Interviewer: An arginine stands out among the hydrophobic strand residues of this site on BatD, a protein from Psychroserpens, and a 78-residue minibinder is modelled against it.

The target sequence is MKNLTHIWLLTTCLTCGIGFAQEQKELKKNAKSESVAKDLRDDIHLIAEASINQVPVKGELNIEYRLYISQNIGISGWELLEEPSYTGFNFETIKLENLKVENVTFKGKSYRMVVLKRDVLKAIKSGDYSVQPSQLLITAEIADASNKKDGSNFSMKQVTTTIVSNALKVNVKS

The starting binder is DESEFEKFQRFFYRFQFLVRYEFKDRLSEDIENFIFRLELMNFESIEEMIEEMSKLIEKLEEEGVTFEELEKVIKKVQ

Modelled complex:
């Protein structure tokens, strides 16, 4: 039941959002907003995967770009910096209207995974082709390692970094 | 200077993160997936964020998170 409790919570959220920003602005008048560069190589992965690595001329394959994010990291921004180049292929990007999100184990660690992009490629001419790595600019939210749940000392760090996918090789047979 | 939208957006992301942090192990897969979708959304207005936050609060309450527990989370974001 939506009632006064729900209204109070939403009103408090709005008030807190405004108050928080104003207080932070005053406290950081001399300090720059700092995106401390942190190596997140073990926490965030962008994996390009081909459905198959060899097709005949006029054959098709799928390429999926999967984003893996460690369970203890939040995301507050992302942007694909370069579009993939598919020399040797015609392609169509499949519209993903509802992102499917999974909890997975990857390389022995727990992640949240989503398929960000799926492209269908149709081979034009025989040859050996390479799909260059994609780059993703991502802004991560990380809890301070010293945070305690029962205190008012909770803090979060915001880290912006570029994540680079693997390359792919595809052979097109005559 | 930060706009009102940007100020609320920062609060919104901190709230989502803290919900996952504080209620770790209590969240159903459905709620975890809902939060992840919110992290990846591009919001166009504060009203849109409030609507999604209201849905998240309702889901949490339906799964046994109390008003008092939610109030504590909101205060920590401050």
């Amino acid at each position: 039941m939506k009632n006064l409790t729900h209204i109070w919570l939403l009103t408090t959220c709005l008030t807190c959002g405004i108050g928080f920003a104003q207080e932070q602005k005053e406290l950081k008048k001399n300090a720059k907003s700092e995106s401390v560069a942190k190596d997140l190589r073990d926490d965030i992965h962008l994996i390009a995967e081909a459905s198959i690595n060899q097709v005949p001329v006029k054959g098709e394959l799928n390429i999926e770009y999967r984003l893996y994010i460690s369970q203890n990291i939040g995301i507050s921004g992302w942007e694909l910096l370069e579009e993939p180049s598919y020399t040797g292929f015609n392609f169509e990007t499949i519209k993903l209207e509802n992102l499917k999100v999974e909890n997975v184990t990857f390389k022995g660690k727990s992640y949240r995974m989503v398929v960000l992009k799926r492209d269908v490629l149709k081979a034009i001419k025989s040859g050996d082709y390479s799909v260059q790595p994609s780059q993703l600019l991502i802004t991560a939210e990380i809890a301070d390692a010293s945070n305690k749940k029962d205190g008012s000392n909770f803090s979060m760090k915001q880290v912006t970094t570029t994540i680079v996918s693997n390359a792919l090789k595809v052979n097109v047979k005559s | 200077d930060e706009s009102e939208f940007e100020k609320f957006q920062r609060f919104f992301y901190r709230f989502q993160f803290l919900v996952r942090y504080e209620f770790k192990d209590r969240l159903s897969e459905d709620i975890e997936n809902f939060i992840f979708r919110l992290e990846l959304m591009n919001f166009e207005s504060i009203e849109e964020m409030i609507e999604e936050m209201s849905k998240l609060i309702e889901k949490l309450e339906e799964e046994g998170v109390t008003f008092e527990e939610l109030e504590k989370v909101i205060k920590k974001v401050q």

How do they meet?

Designer: Binder helices 1 and 2 cover the strands and loops around that arginine, target R112. Helix 1 also joins helices 3 and 4 against the target's N-terminal helix. Every structure and every effect on binding discussed here is computed, not measured. Each design is compared with the best so far, the reference.

Interviewer: What does R14F do in helix 1, where the arginine rests on target M156?

Designer: It ranks worse than the start. The phenylalanine keeps M156 and adds target F20 and F154, so the contacts don't explain the decline. Binder R14 stays.

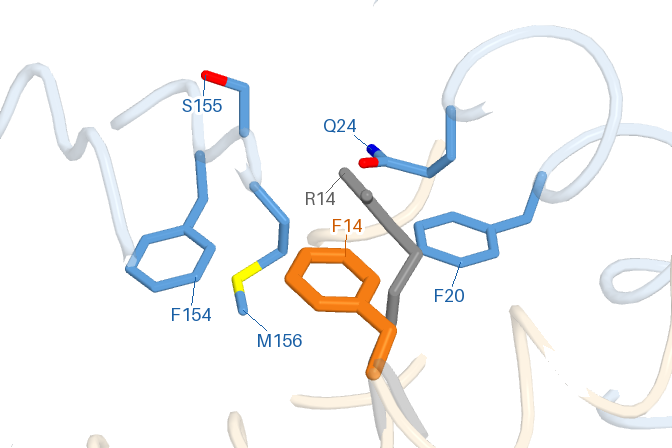
R14F near target F20, F154 and M156, with the old side chain gray, the new one orange and target residues blue. Dashes in these pictures mark polar contacts in a single prediction; some don't hold up in repeat predictions, and the text doesn't count them.

Interviewer: And E22K, at a helix 1 position with no lasting target contact?

Designer: That ranks better and becomes the reference. The lysine has no stable partner either. Elsewhere, binder F11 gains target F20 and binder E39 bonds to the target's I75 backbone, while binder R20 loses its bond to I73. Any benefit seems indirect, perhaps through overall charge.

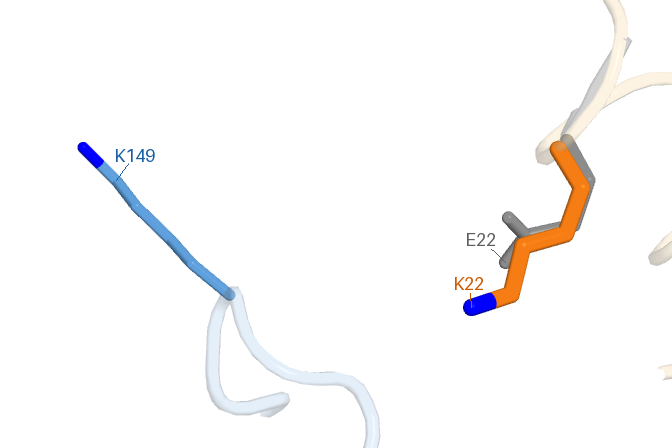
E22K beside target K149.

Interviewer: Take F36M/L40F/I57R. F36 lies on target I69, V101 and R112 through V114. L40 touches target L99 and V114 and makes a backbone hydrogen bond to W78, while I57 meets target L9.

Designer: The combination is inferior by the score, and the binder shifts position. M36 touches target V101, N103 and R112, F40 spreads across a wider hydrophobic patch, and R57 hydrogen-bonds to target T5. Helix 1 loses contacts with target F20, A21 and Q24, which may be the cost, but no single change can be blamed.

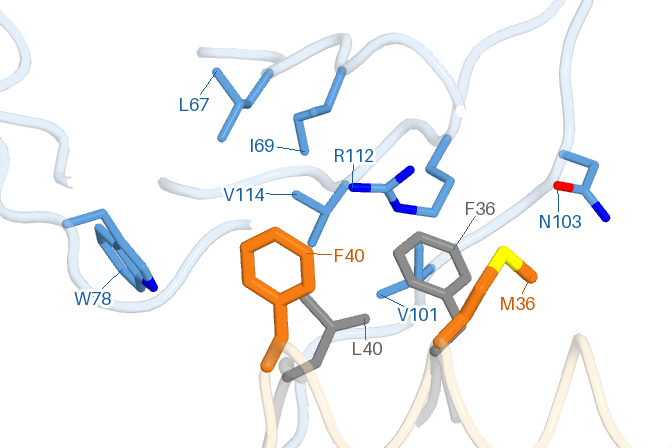
L40F and F36M near target I69, W78, V101 and R112, with the old binder laid onto the new pose.

Interviewer: What about K24R? That helix 1 lysine has no regular partner on the target.

Designer: It ranks about the same, so the reference stands. The arginine only grazes target K149, and keeping the charge at a peripheral position probably alters little.

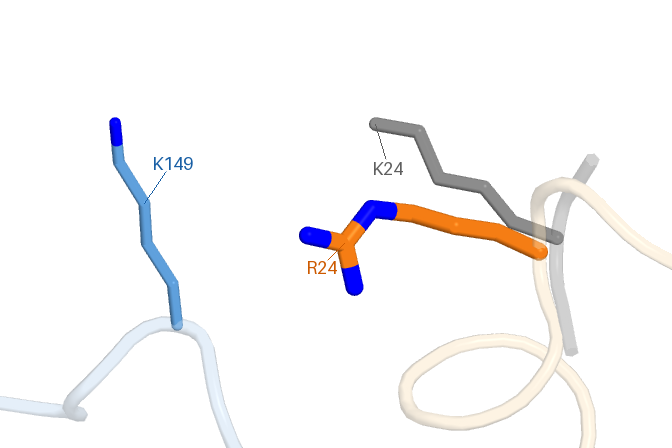
K24R beside target K149.

Interviewer: In R37Q/I74T, the old arginine touches target V101, and the isoleucine sits against target L9, T12 and C13. What happens?

Designer: The pair is predicted to weaken binding. Q37 hydrogen-bonds to the target's L99 backbone, but T74 keeps only T12. A smaller, polar side chain plausibly covers that helix face less well, though the changes aren't separated.

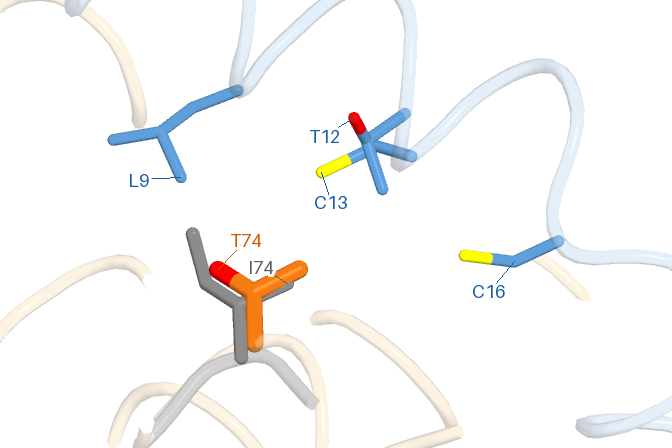
I74T with target L9, T12, C13 and C16.

Interviewer: How does R14A/E32D/S54K fare? In the reference, R14 contacts target F20 and M156, E32 brushes target Q71 and N103, and S54 meets target L10.

Designer: It ranks far worse. A14 touches target F154 instead, D32 skims Q71 and R112, and K54 stays on L10. Binder R20 also loses its Q71 backbone bond and its packing against R112. Shortening side chains may unsettle that region, but the cause isn't isolated.

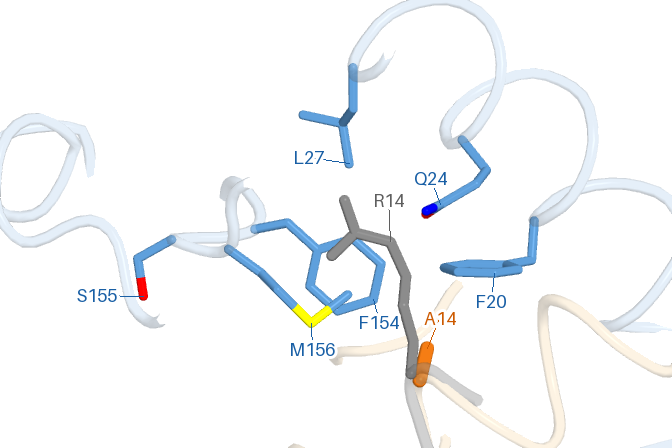
R14A near target F20, F154 and M156.

Interviewer: Consider R20L/I50F/K76N. R20 bonds to the target's Q71 backbone and lies against R112, I50 covers target L10 and L14, and K76 bonds to the target's G151 backbone.

Designer: This design is inferior by the score. L20 has no persistent contact, F50 keeps only L10, and N76 touches G151 without the bond. Losing hydrogen bonds from long, flexible donors to the target's backbone is a plausible reason.

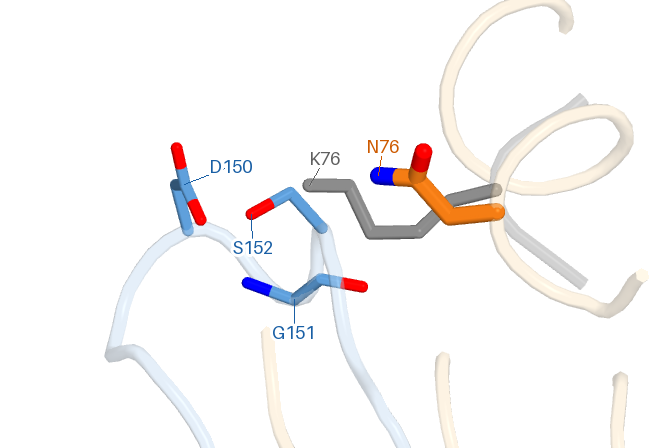
K76N beside target D150, G151 and S152.

Interviewer: What of F36M/R37N in helix 2? Both old residues touch target V101, and F36 also reaches I69 and R112 through V114.

Designer: Together they are predicted to strengthen binding, and they join E22K in the reference. M36 retains target I69, V101 and R112, while N37 settles against N98 and L99 and bonds to the L99 backbone. A flexible hydrophobe beside a short amide may fit this surface well. Yet M36 and a similar bond from Q37 each appear in designs that rank worse, so neither feature guarantees a gain.

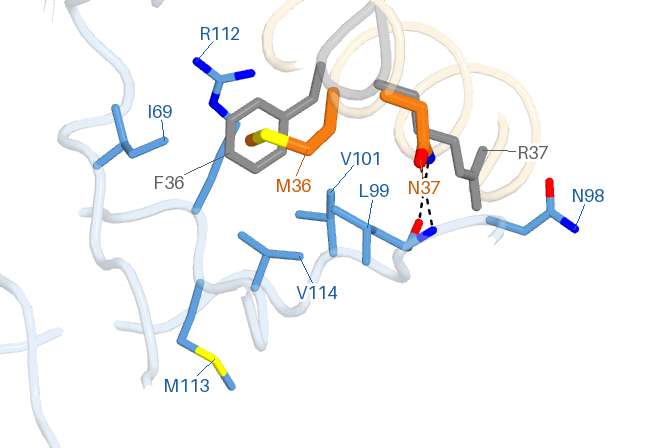
F36M and R37N with target I69, N98, L99, V101 and R112.

Interviewer: And K24R on this reference, where the lysine still lacks a target partner?

Designer: The ranking is again about level. The arginine finds no lasting contact, which suggests the position contributes little, and K24 stays.

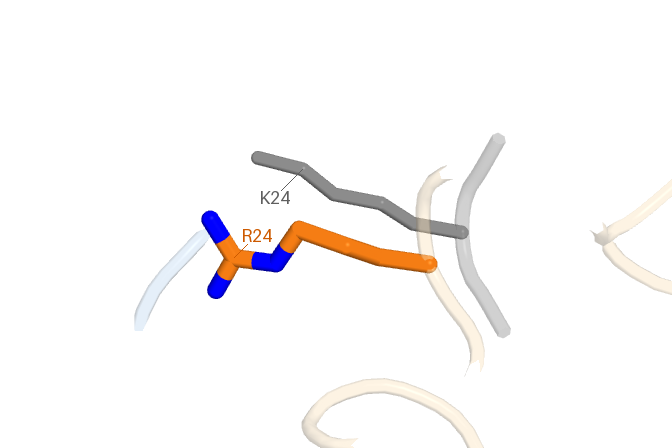
K24R, with no target residue close enough to be drawn.

Interviewer: Then E2K/N33S/F67L. Binder E2 has no settled contact, N33 touches target K100 and bonds to the V101 backbone, and F67 rests on target T5.

Designer: Predicted binding is essentially unchanged, and the reference holds. Binder K2 remains free, S33 preserves the backbone bond, and L67 touches target T5, W8 and L9. Serine and leucine seem able to do their predecessors' jobs.

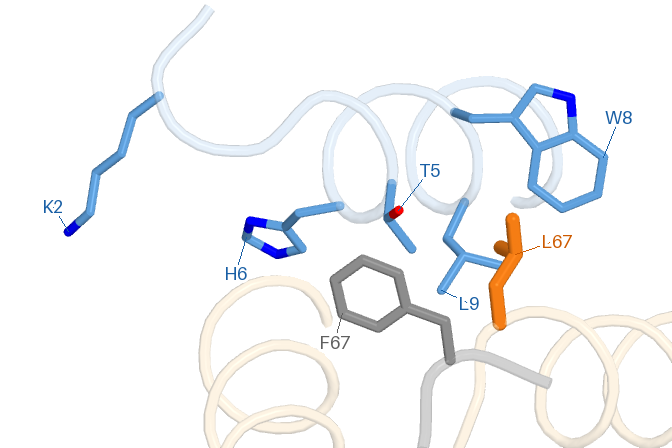
F67L near target T5, W8 and L9.

Interviewer: What about K7R/R20E/E58R? K7 skims target G17, F20 and A21, and E58 touches target H6. R20 now bonds to the target's Q71 and I73 backbones, close to the like-charged R112.

Designer: It is far inferior by the score. R7 grazes target G17 and R58 keeps H6. E20 forms a salt bridge with R112 but loses both backbone bonds. Glutamate cannot donate to carbonyls as arginine does, so those bonds may matter more than charge pairing, although the other changes could contribute.

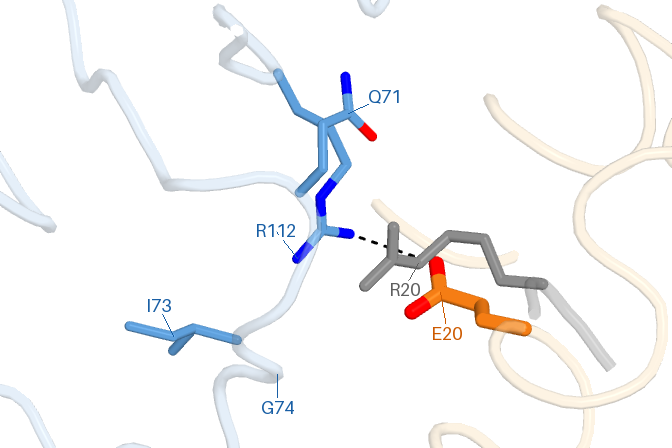
R20E with target Q71, I73, G74 and R112.

Interviewer: In F17Y/E32A/Q78I, F17 nestles among target N72, I73, A143, F154 and M156, E32 hydrogen-bonds to target N103, and Q78 touches target C16. How does it compare?

Designer: It ranks worse. Y17 keeps those neighbours and adds a bond to the N72 backbone, but A32 loses the N103 bond and I78 leaves C16, each making only faint contacts. Those losses may outweigh the gain, or the hydroxyl may be costly to bury.

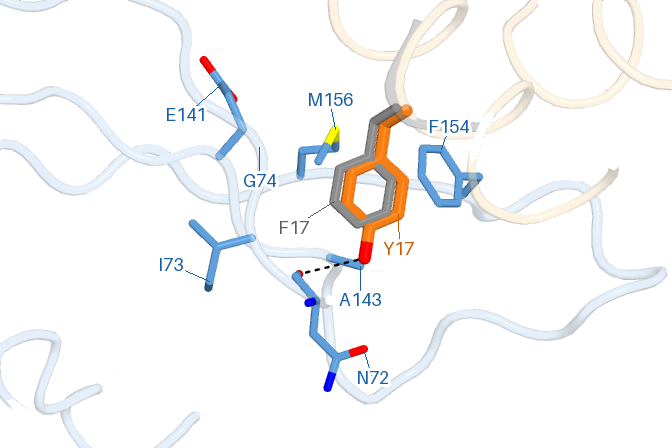
F17Y among target N72, I73, A143, F154 and M156.

Interviewer: And N33D/F67V/E71K? N33 engages target K100 and the V101 backbone, F67 meets target T5, and E71 meets target W8.

Designer: It is about equal by the score and isn't carried forward. Those contacts all persist, and D33 adds a salt bridge to K100. Charge pairs on a loop often yield little because water competes for them, which may apply here.

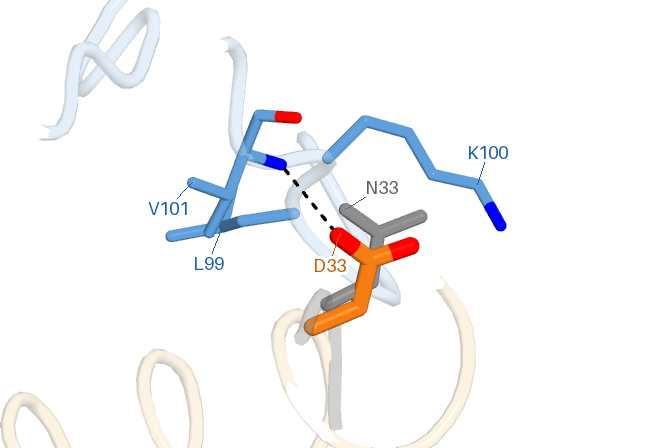
N33D beside target L99, K100 and V101.

Interviewer: How about E4P/F8L/E71Q? E4 brushes target I18, F8 lies on target L14 and G17, and E71 touches target W8.

Designer: This ranks alongside the reference, which stays. P4 has no consistent contact, binder L8 keeps target L14, and binder Q71 keeps target W8. Leucine apparently provides enough hydrophobic cover.

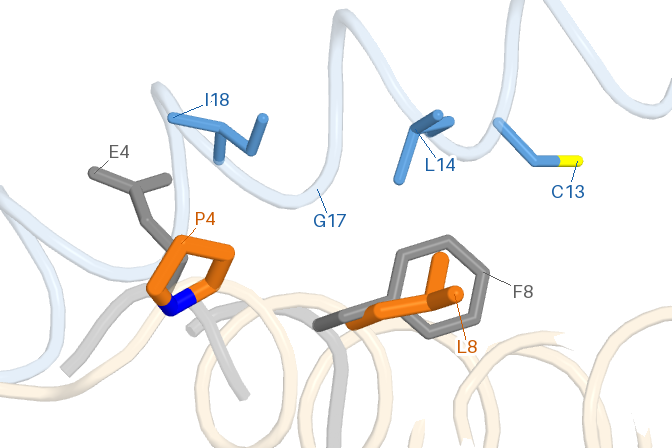
F8L and E4P near target C13, L14, G17 and I18.

Interviewer: F8R/M53Y/F67W replaces the same phenylalanine, along with M53 on target C13 and F67 on target T5. What follows?

Designer: Binding is predicted to weaken. R8 still touches target L14 and W67 moves to H6 and L9, but Y53 loses contact, and binder F11 comes off target C16 and G17. Added charge and bulk may disturb the fit along this largely nonpolar helix.

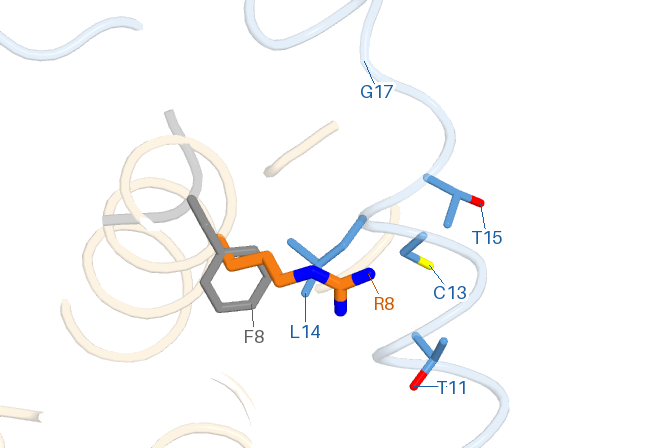
F8R near target C13, L14 and G17.

Interviewer: Consider Y13N/Y21V/E32Q. Y13 bonds to the target's S76 backbone and leans on E141, Y21 has no stable contact, and E32 bonds to target N103.

Designer: This one is superior by the score and becomes the reference. N13 gives up S76 and hydrogen-bonds to E141, V21 stays unengaged, and Q32 keeps the N103 bond without the charge. An amide donor suits a carboxylate, so N13 may help, but the credit belongs to the set.

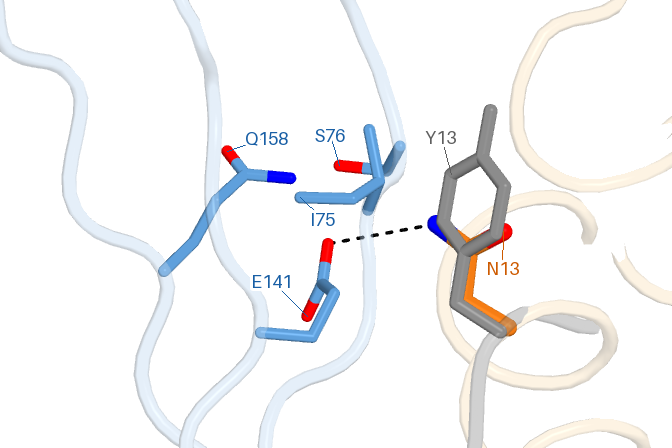
Y13N with target I75, S76, E141 and Q158.

Interviewer: What does R20V do alone? The arginine still bonds to the target's Q71 and I73 backbones and lies against R112.

Designer: It ranks far worse and is dropped. Valine makes no sustained target contact. This change isolates the position, and it agrees with the leucine and glutamate designs: arginine's reach and hydrogen-bond donors appear to be what counts.

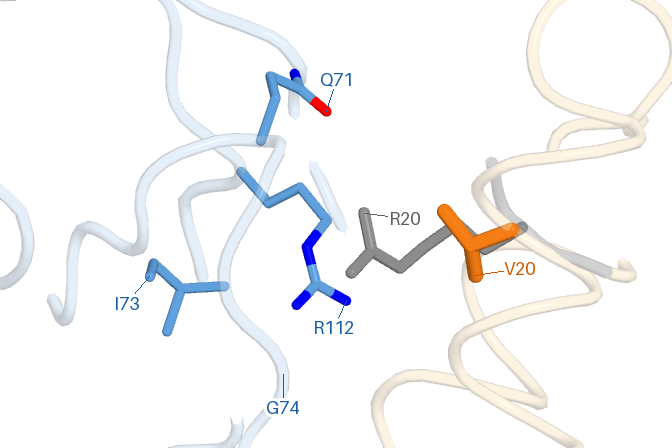
R20V with target Q71, I73, G74 and R112.

Interviewer: Which design is best overall?

Designer: The one carrying Y13N/Y21V/E22K/E32Q/F36M/R37N. It ranks far better than the start, and its interface is predicted with confidence.

Its sequence is DESEFEKFQRFFNRFQFLVRVKFKDRLSEDIQNFIMNLELMNFESIEEMIEEMSKLIEKLEEEGVTFEELEKVIKKVQ

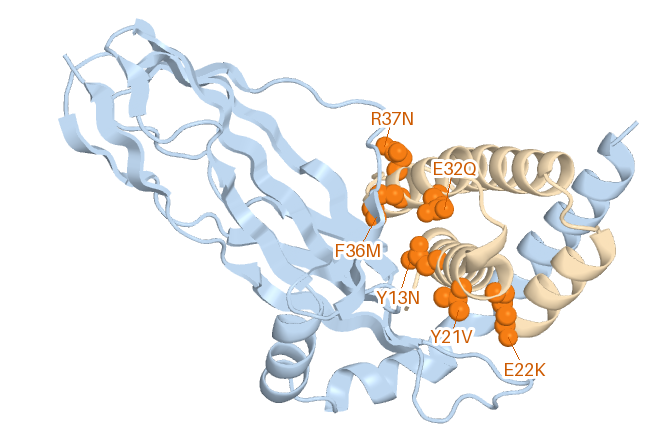
The whole final complex, with the target pale blue, the binder pale orange and side chains that differ from the start as orange spheres.

Interviewer: So what does this target want from a binder?

Designer: Most clearly, the predictions favor arginine at binder position 20, reaching the target's Q71 and I73 backbones despite nearby R112. They also favor keeping binder R14 and F17 against target F154 and M156.

The remaining preferences rest on grouped changes. Amides at binder positions 13, 32 and 37 bond to target E141, N103 and the L99 backbone, and a small polar residue at 33 bonds to the V101 backbone. Methionine at 36, paired with asparagine at 37, suits target I69 and V101. Along the target's helix, the predictions favor hydrophobic cover from binder F8 or L8, M53, I57 and I74, while position 67 tolerates phenylalanine, leucine or valine.

They argue against replacing binder R20, even for a salt bridge, against a small polar residue at 74, and against introducing larger aromatic rings just to add contacts.